Variants of a nanobody modelled against a bacterial GIY-YIG domain protein

The target was a bacterial GIY-YIG domain-containing protein. The site spanned its N-terminal segment, neighbouring strands, and helices near both ends of the chain. All structures and binding effects described here were predicted by computation, and none was measured.

Target sequence: MNEKVYFVYLLASGRNGTLYAGSTSHLVHRVFQHKSGTFDGFTRMHRVDRLVWFEVHGSAREMVVRERRIKEWQRAWKIELIEAMNPRWHDLYGELLGGVSLRPE

Starting nanobody sequence: EVQLVESGGGLVQPGGSLRLSCAASGFVDDPIMYYWVRQAPGKGLEWVSEIRQKDGETKYPQSVRGRFTISRDNAKNTLYLQMNSLRPEDTAVYYCAKLVFRRVSGSGRVLRNVRGQGTLVTVSS

Residues are numbered sequentially along each chain, without an antibody numbering scheme. Every swap was made in the 125-residue binder, and each mutant was compared with the baseline, meaning the best design up to that point.

After N113V, the binder was predicted to hold the target more tightly than the starting design did. This CDR3 asparagine had hydrogen-bonded to the backbone of target L96, whereas valine packed against that leucine. A compact nonpolar side chain probably suited this hydrophobic spot, and the mutant became the baseline.

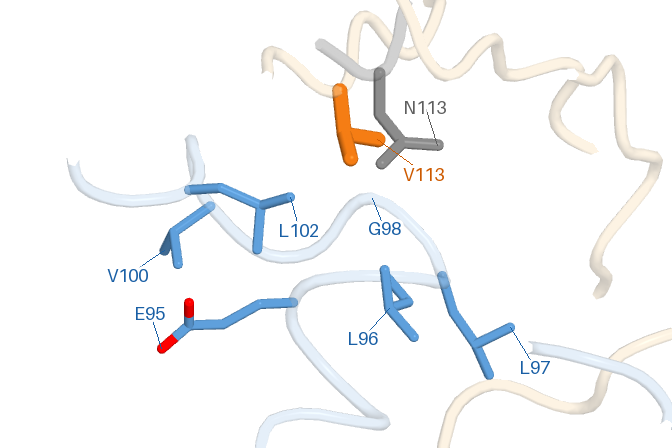
N113V, with the old side chain in gray, the new one in orange, and target residues, including E95, L96 and L97, in blue. Each close-up shows one of several predicted models, with close polar atoms joined by dashes; the text counts only contacts that most of the models share.

Y35E appeared to impair predicted binding severely and was rejected. The CDR1 tyrosine had rested against target V28 and L96, and the mutant could not be placed reliably on the target. Putting a charge beside these nonpolar residues may have been costly in this particular sequence background.

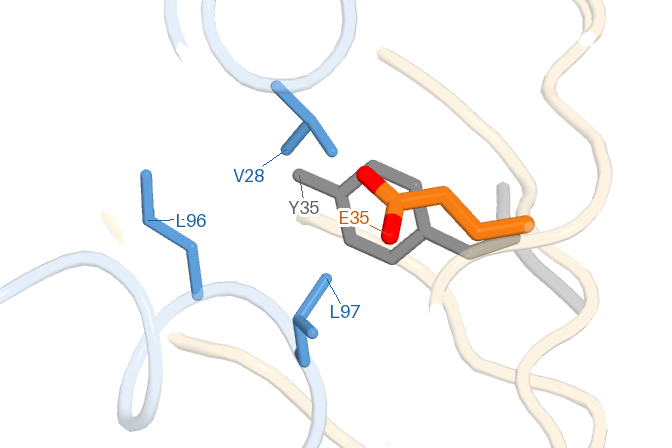
Y35E beside target V28, L96 and L97.

The modelled grip of the E50V mutant loosened. In CDR2, valine gave up the glutamate's hydrogen bond to target H26 and scarcely reached the ring, suggesting that a nonpolar group fitted poorly there. New contacts from binder D30 to the target M1 backbone and from binder V113 to target G99 did not compensate, so E50 stayed.

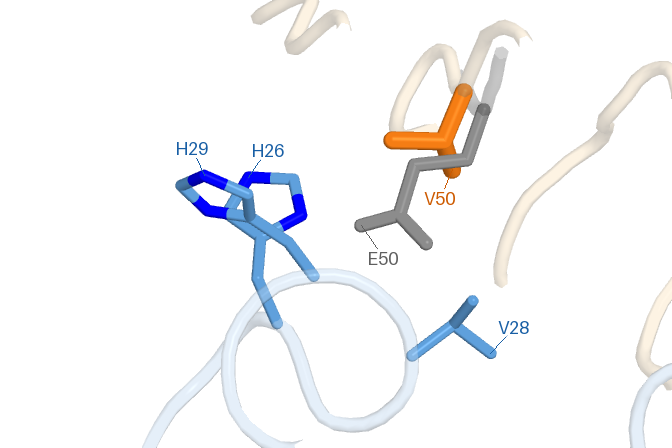
E50V near target H26, V28 and H29.

For E57L, computed binding was lower. This CDR2 glutamate had both packed against target H26 and hydrogen-bonded to it. Leucine preserved only the packing, which suggested that the polar interaction mattered, and the swap was discarded.

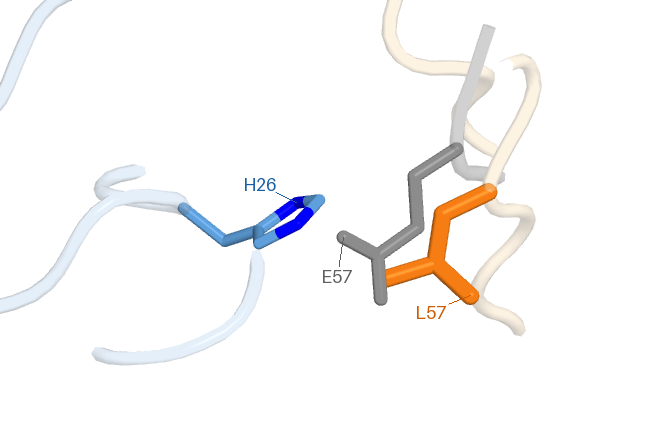
E57L next to target H26.

After L99I+F101Y+V113P, all in CDR3, the binder was expected to hold on more loosely than the baseline. Position 99 exchanged its contact with target F7 for one with L96, tyrosine still met target V56, and proline lay against target E95, L96 and L102. Losing the F7 contact or constraining the backbone with proline could have been responsible, but the effects were inseparable. None of the swaps was kept.

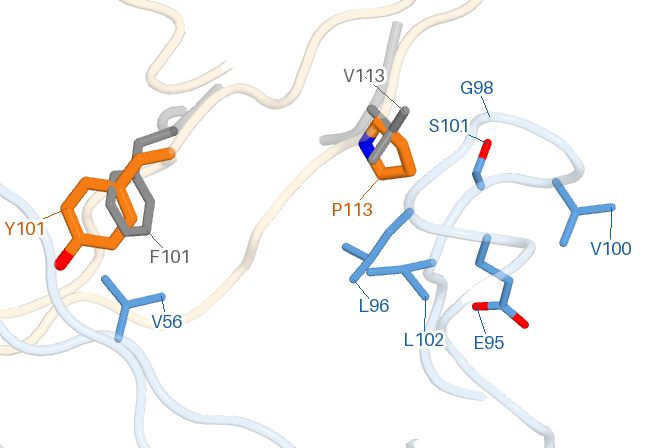
V113P and F101Y with target residues including V56, E95, L96 and L102.

K54L appeared to have no real effect on predicted binding and was not adopted. The CDR2 lysine had lain against target E3 and K4, and leucine lay against N2 and K4 instead. Removing a positive charge near the target lysine seemingly achieved little when the replacement was still bulky.

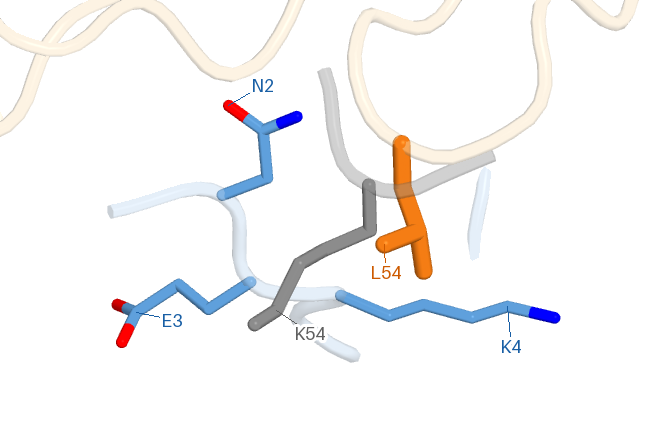
K54L beside target N2, E3 and K4.

The predicted grip of the L99V mutant weakened. Leucine had reached from CDR3 to the ring of target F7, while valine, one carbon shorter, found no lasting partner. This hydrophobic contact probably depended on leucine's reach, and L99 was retained.

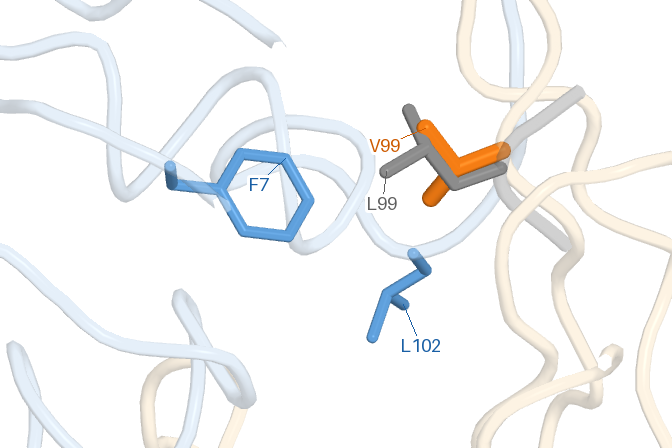
L99V with target F7 and L102.

For I32W+Y35F+F101W, computed binding was much lower, and the mutant was dropped. In CDR1, I32 had contacted target V5 and Y35 had contacted target V28 and L96, while F101 in CDR3 had met target V56. No dependable model of the new complex emerged. The tryptophans may have crowded the interface, although no single swap could be blamed.

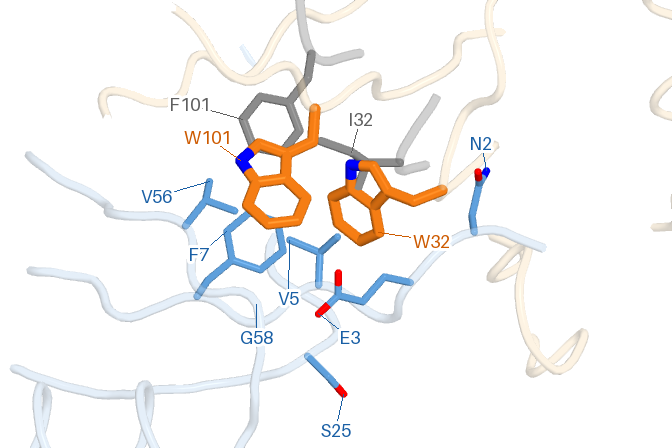
I32W and F101W among target residues including V5, F7 and V56.

After D55G, the binder was predicted to hold on about as tightly as the baseline, which stayed in place. Glycine removed a CDR2 salt bridge to target K4, and binder R52 also lost its hydrogen bond to target H26. These interactions apparently added little net stability, as is common where water competes for polar groups.

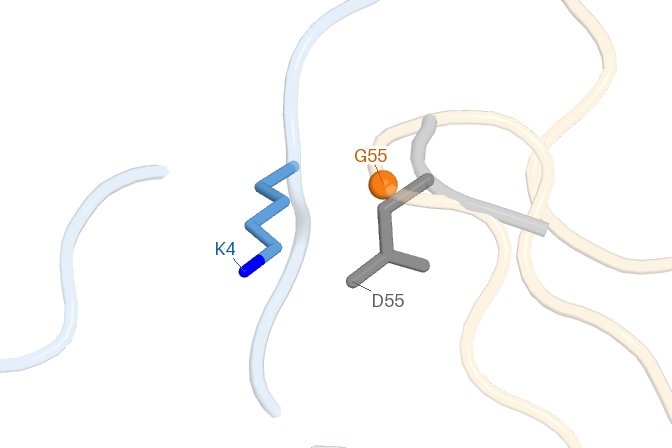
D55G next to target K4.

L111R appeared to impair modelled binding greatly and was rejected. Both leucine and arginine at this CDR3 position packed against target F54, so the contacts did not explain the loss. One possibility was the cost of partly burying a charge on a hydrophobic surface.

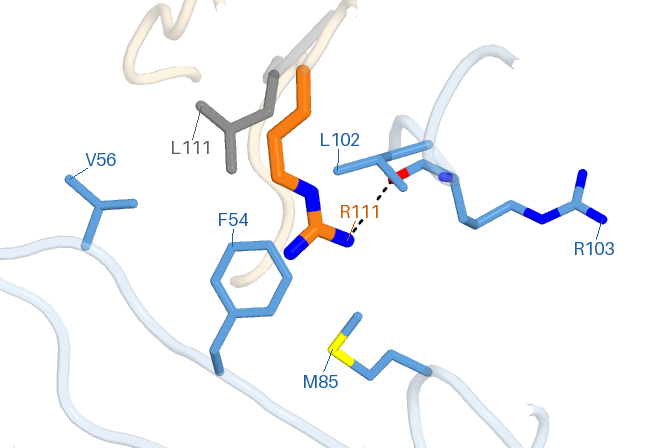
L111R with target residues including F54, V56 and R103.

The computed grip of the V113Y mutant slackened. Tyrosine kept the contact with target L96, reached G99, and formed a main-chain hydrogen bond with the backbone of target V100. These additions brought no net benefit, perhaps because the large ring fitted less comfortably than valine, which remained in the baseline.

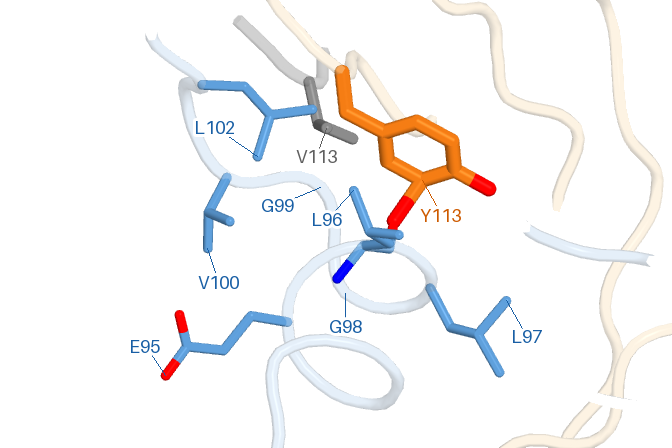
V113Y among target residues including L96, G99 and V100.

For E50T, predicted binding was steady, and the baseline kept its glutamate. Like valine, threonine lost the hydrogen bond and only grazed target H26, so that bond seemed dispensable. Because threonine and valine are similar in shape, their different outcomes pointed to a preference for polarity at binder position 50.

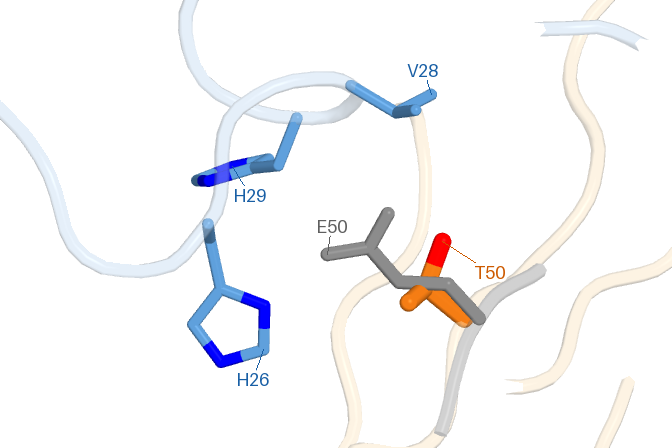
E50T near target H26, V28 and H29.

After K54A, the binder was predicted to hold the target far more tightly, and this mutant became the baseline. Contacts moved from target E3 and K4 to N2 and K4, just as they had with leucine, so the partners alone did not explain the gain. Alanine's small size may have let CDR2 settle more easily against the target's N-terminal segment.

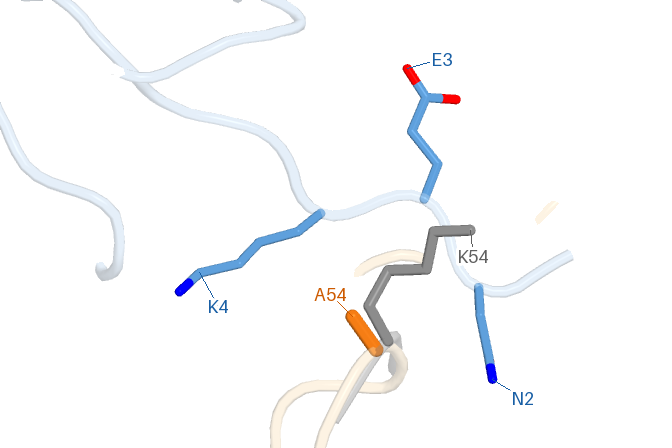
K54A beside target N2, E3 and K4.

I32S+Q53W+L111V appeared to weaken predicted binding and was not carried forward. Serine lost the packing against target V5, tryptophan in CDR2 lost a hydrogen bond to target N2, and valine left target F54 and V56, merely brushing L102. The binder shifted, bringing its P31 onto target V5 and its M33 onto V5 and F7. Meanwhile binder W47 parted from target L97, and binder R52 lost hydrogen bonds to target H26 and the S25 backbone. The decline could not be assigned to any one swap.

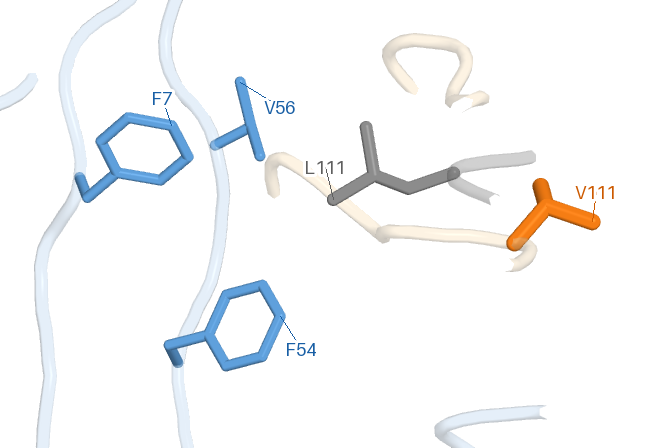
L111V with target F7, F54 and V56.

The modelled grip of the D29S+Y35E+F101V mutant tightened, making it the baseline. Position 29 in CDR1 had no stable target contact before or after, glutamate still packed against target V28, and valine preserved the contacts with target V5 and V56. Binder R103 gained a salt bridge to target E3 and binder R109 reached target V56, while binder L99 left target F7 and binder L111 left V56. No swap could be credited individually. Y35E had been strongly unfavorable in an earlier baseline, so its effect seemed to depend on context, possibly the smaller residue at binder position 101 or 54.

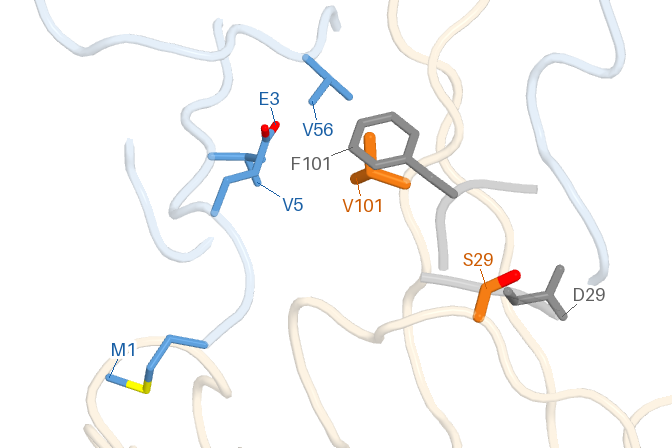
F101V and D29S with target M1, E3, V5 and V56.

For E35F+E50V+E57Q, predicted binding was far lower, and the baseline stood. Binder E35 had touched target V28, and binder E50 and E57 had hydrogen-bonded to target H26, but the mutant yielded no trustworthy bound arrangement. E50V had already been unfavorable alone, and removing both carboxylates near the histidine may have compounded the loss. The part played by E35F was unresolved.

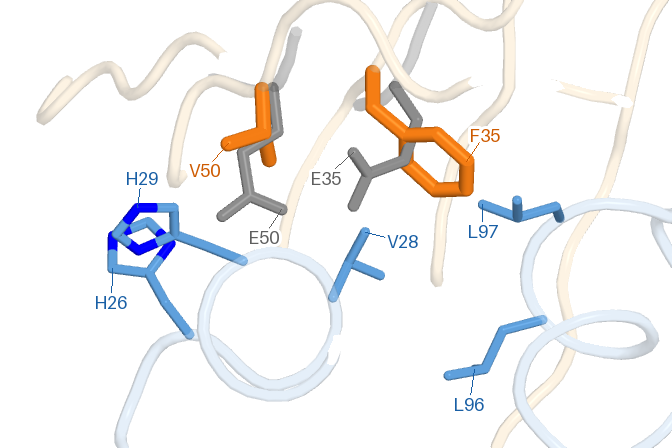
E50V and E35F near target H26, V28, H29, L96 and L97.

After R52D+E57D+R103S, the binder was expected to hold on about as tightly as the baseline, and the swaps were not adopted. R52 in CDR2 had hydrogen-bonded to target S25 and H26 while lying close to the like charge of target K4. Aspartate traded these contacts for a salt bridge to K4, which binder D55 also engaged. Binder D57 preserved the hydrogen bond and packing with target H26, whereas S103 lost the salt bridge to target E3. Gains and losses may have cancelled.

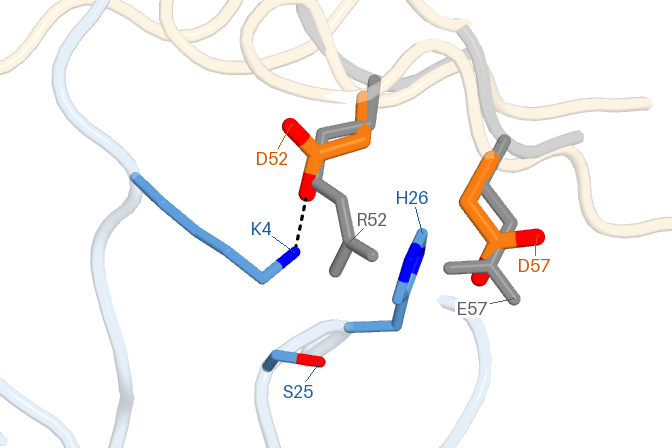
R52D and E57D beside target K4, S25 and H26.

K59Q appeared to reduce computed binding and was rejected. The CDR2 lysine had lain across target H26 and H29. Glutamine kept the H29 contact and added a hydrogen bond there, but no longer met H26, suggesting that spanning both histidines was worth more than the new bond.

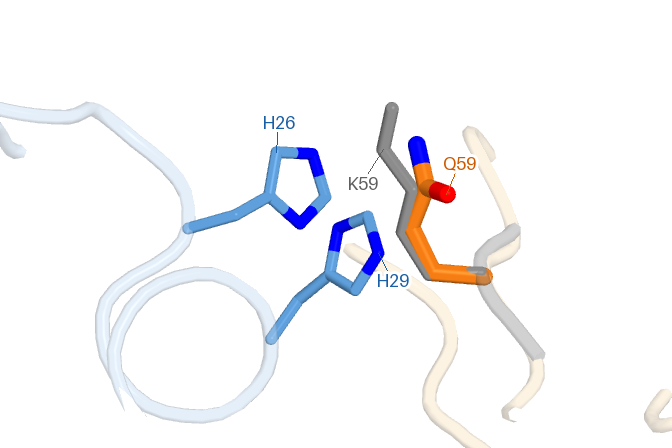
K59Q next to target H26 and H29.

The best design overall was D29S+Y35E+K54A+F101V+N113V. It had a confidently modelled interface and was predicted to bind far better than the starting nanobody.

Final nanobody sequence: EVQLVESGGGLVQPGGSLRLSCAASGFVSDPIMYEWVRQAPGKGLEWVSEIRQADGETKYPQSVRGRFTISRDNAKNTLYLQMNSLRPEDTAVYYCAKLVVRRVSGSGRVLRVVRGQGTLVTVSS

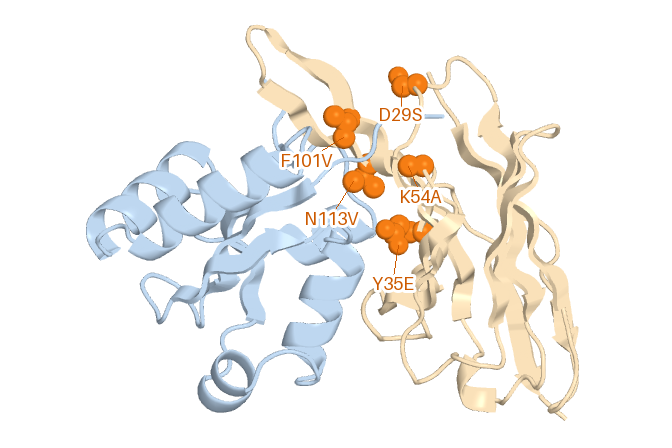
The whole final complex, with the target in pale blue, the binder in pale orange, and side chains that differ from the start as orange spheres.

Taken together, the predictions favored a binder that covered the target's hydrophobic patches with well-fitted nonpolar side chains. In the framework, V37, L45 and W47 gathered on target L97, with W47 also meeting target V28, H29 and F32, although these positions were never varied. Binder I32 and V101 covered target V5, V101 also met target V56, and L111 lay against target F54. The clearest gains from single swaps came from compact residues: valine at binder position 113, against target L96, and alanine at 54, against target K4.

Around target H26, the predictions favored a polar residue at binder position 50, an acidic hydrogen-bonding residue at 57, and the long lysine at 59. Binder R103 and R109 paired with target E3 in the best design, although the value of those salt bridges was not isolated. Glutamate at binder position 35 was accommodated only alongside other changes. The models argued against arginine at 111, tyrosine at 113, nonpolar replacements at 50 or 57, and shortening L99 while it touched target F7. Less conclusively, they also disfavored paired tryptophans at 32 and 101. Side-chain size and polarity were often better guides to predicted binding than the appearance of an extra hydrogen bond.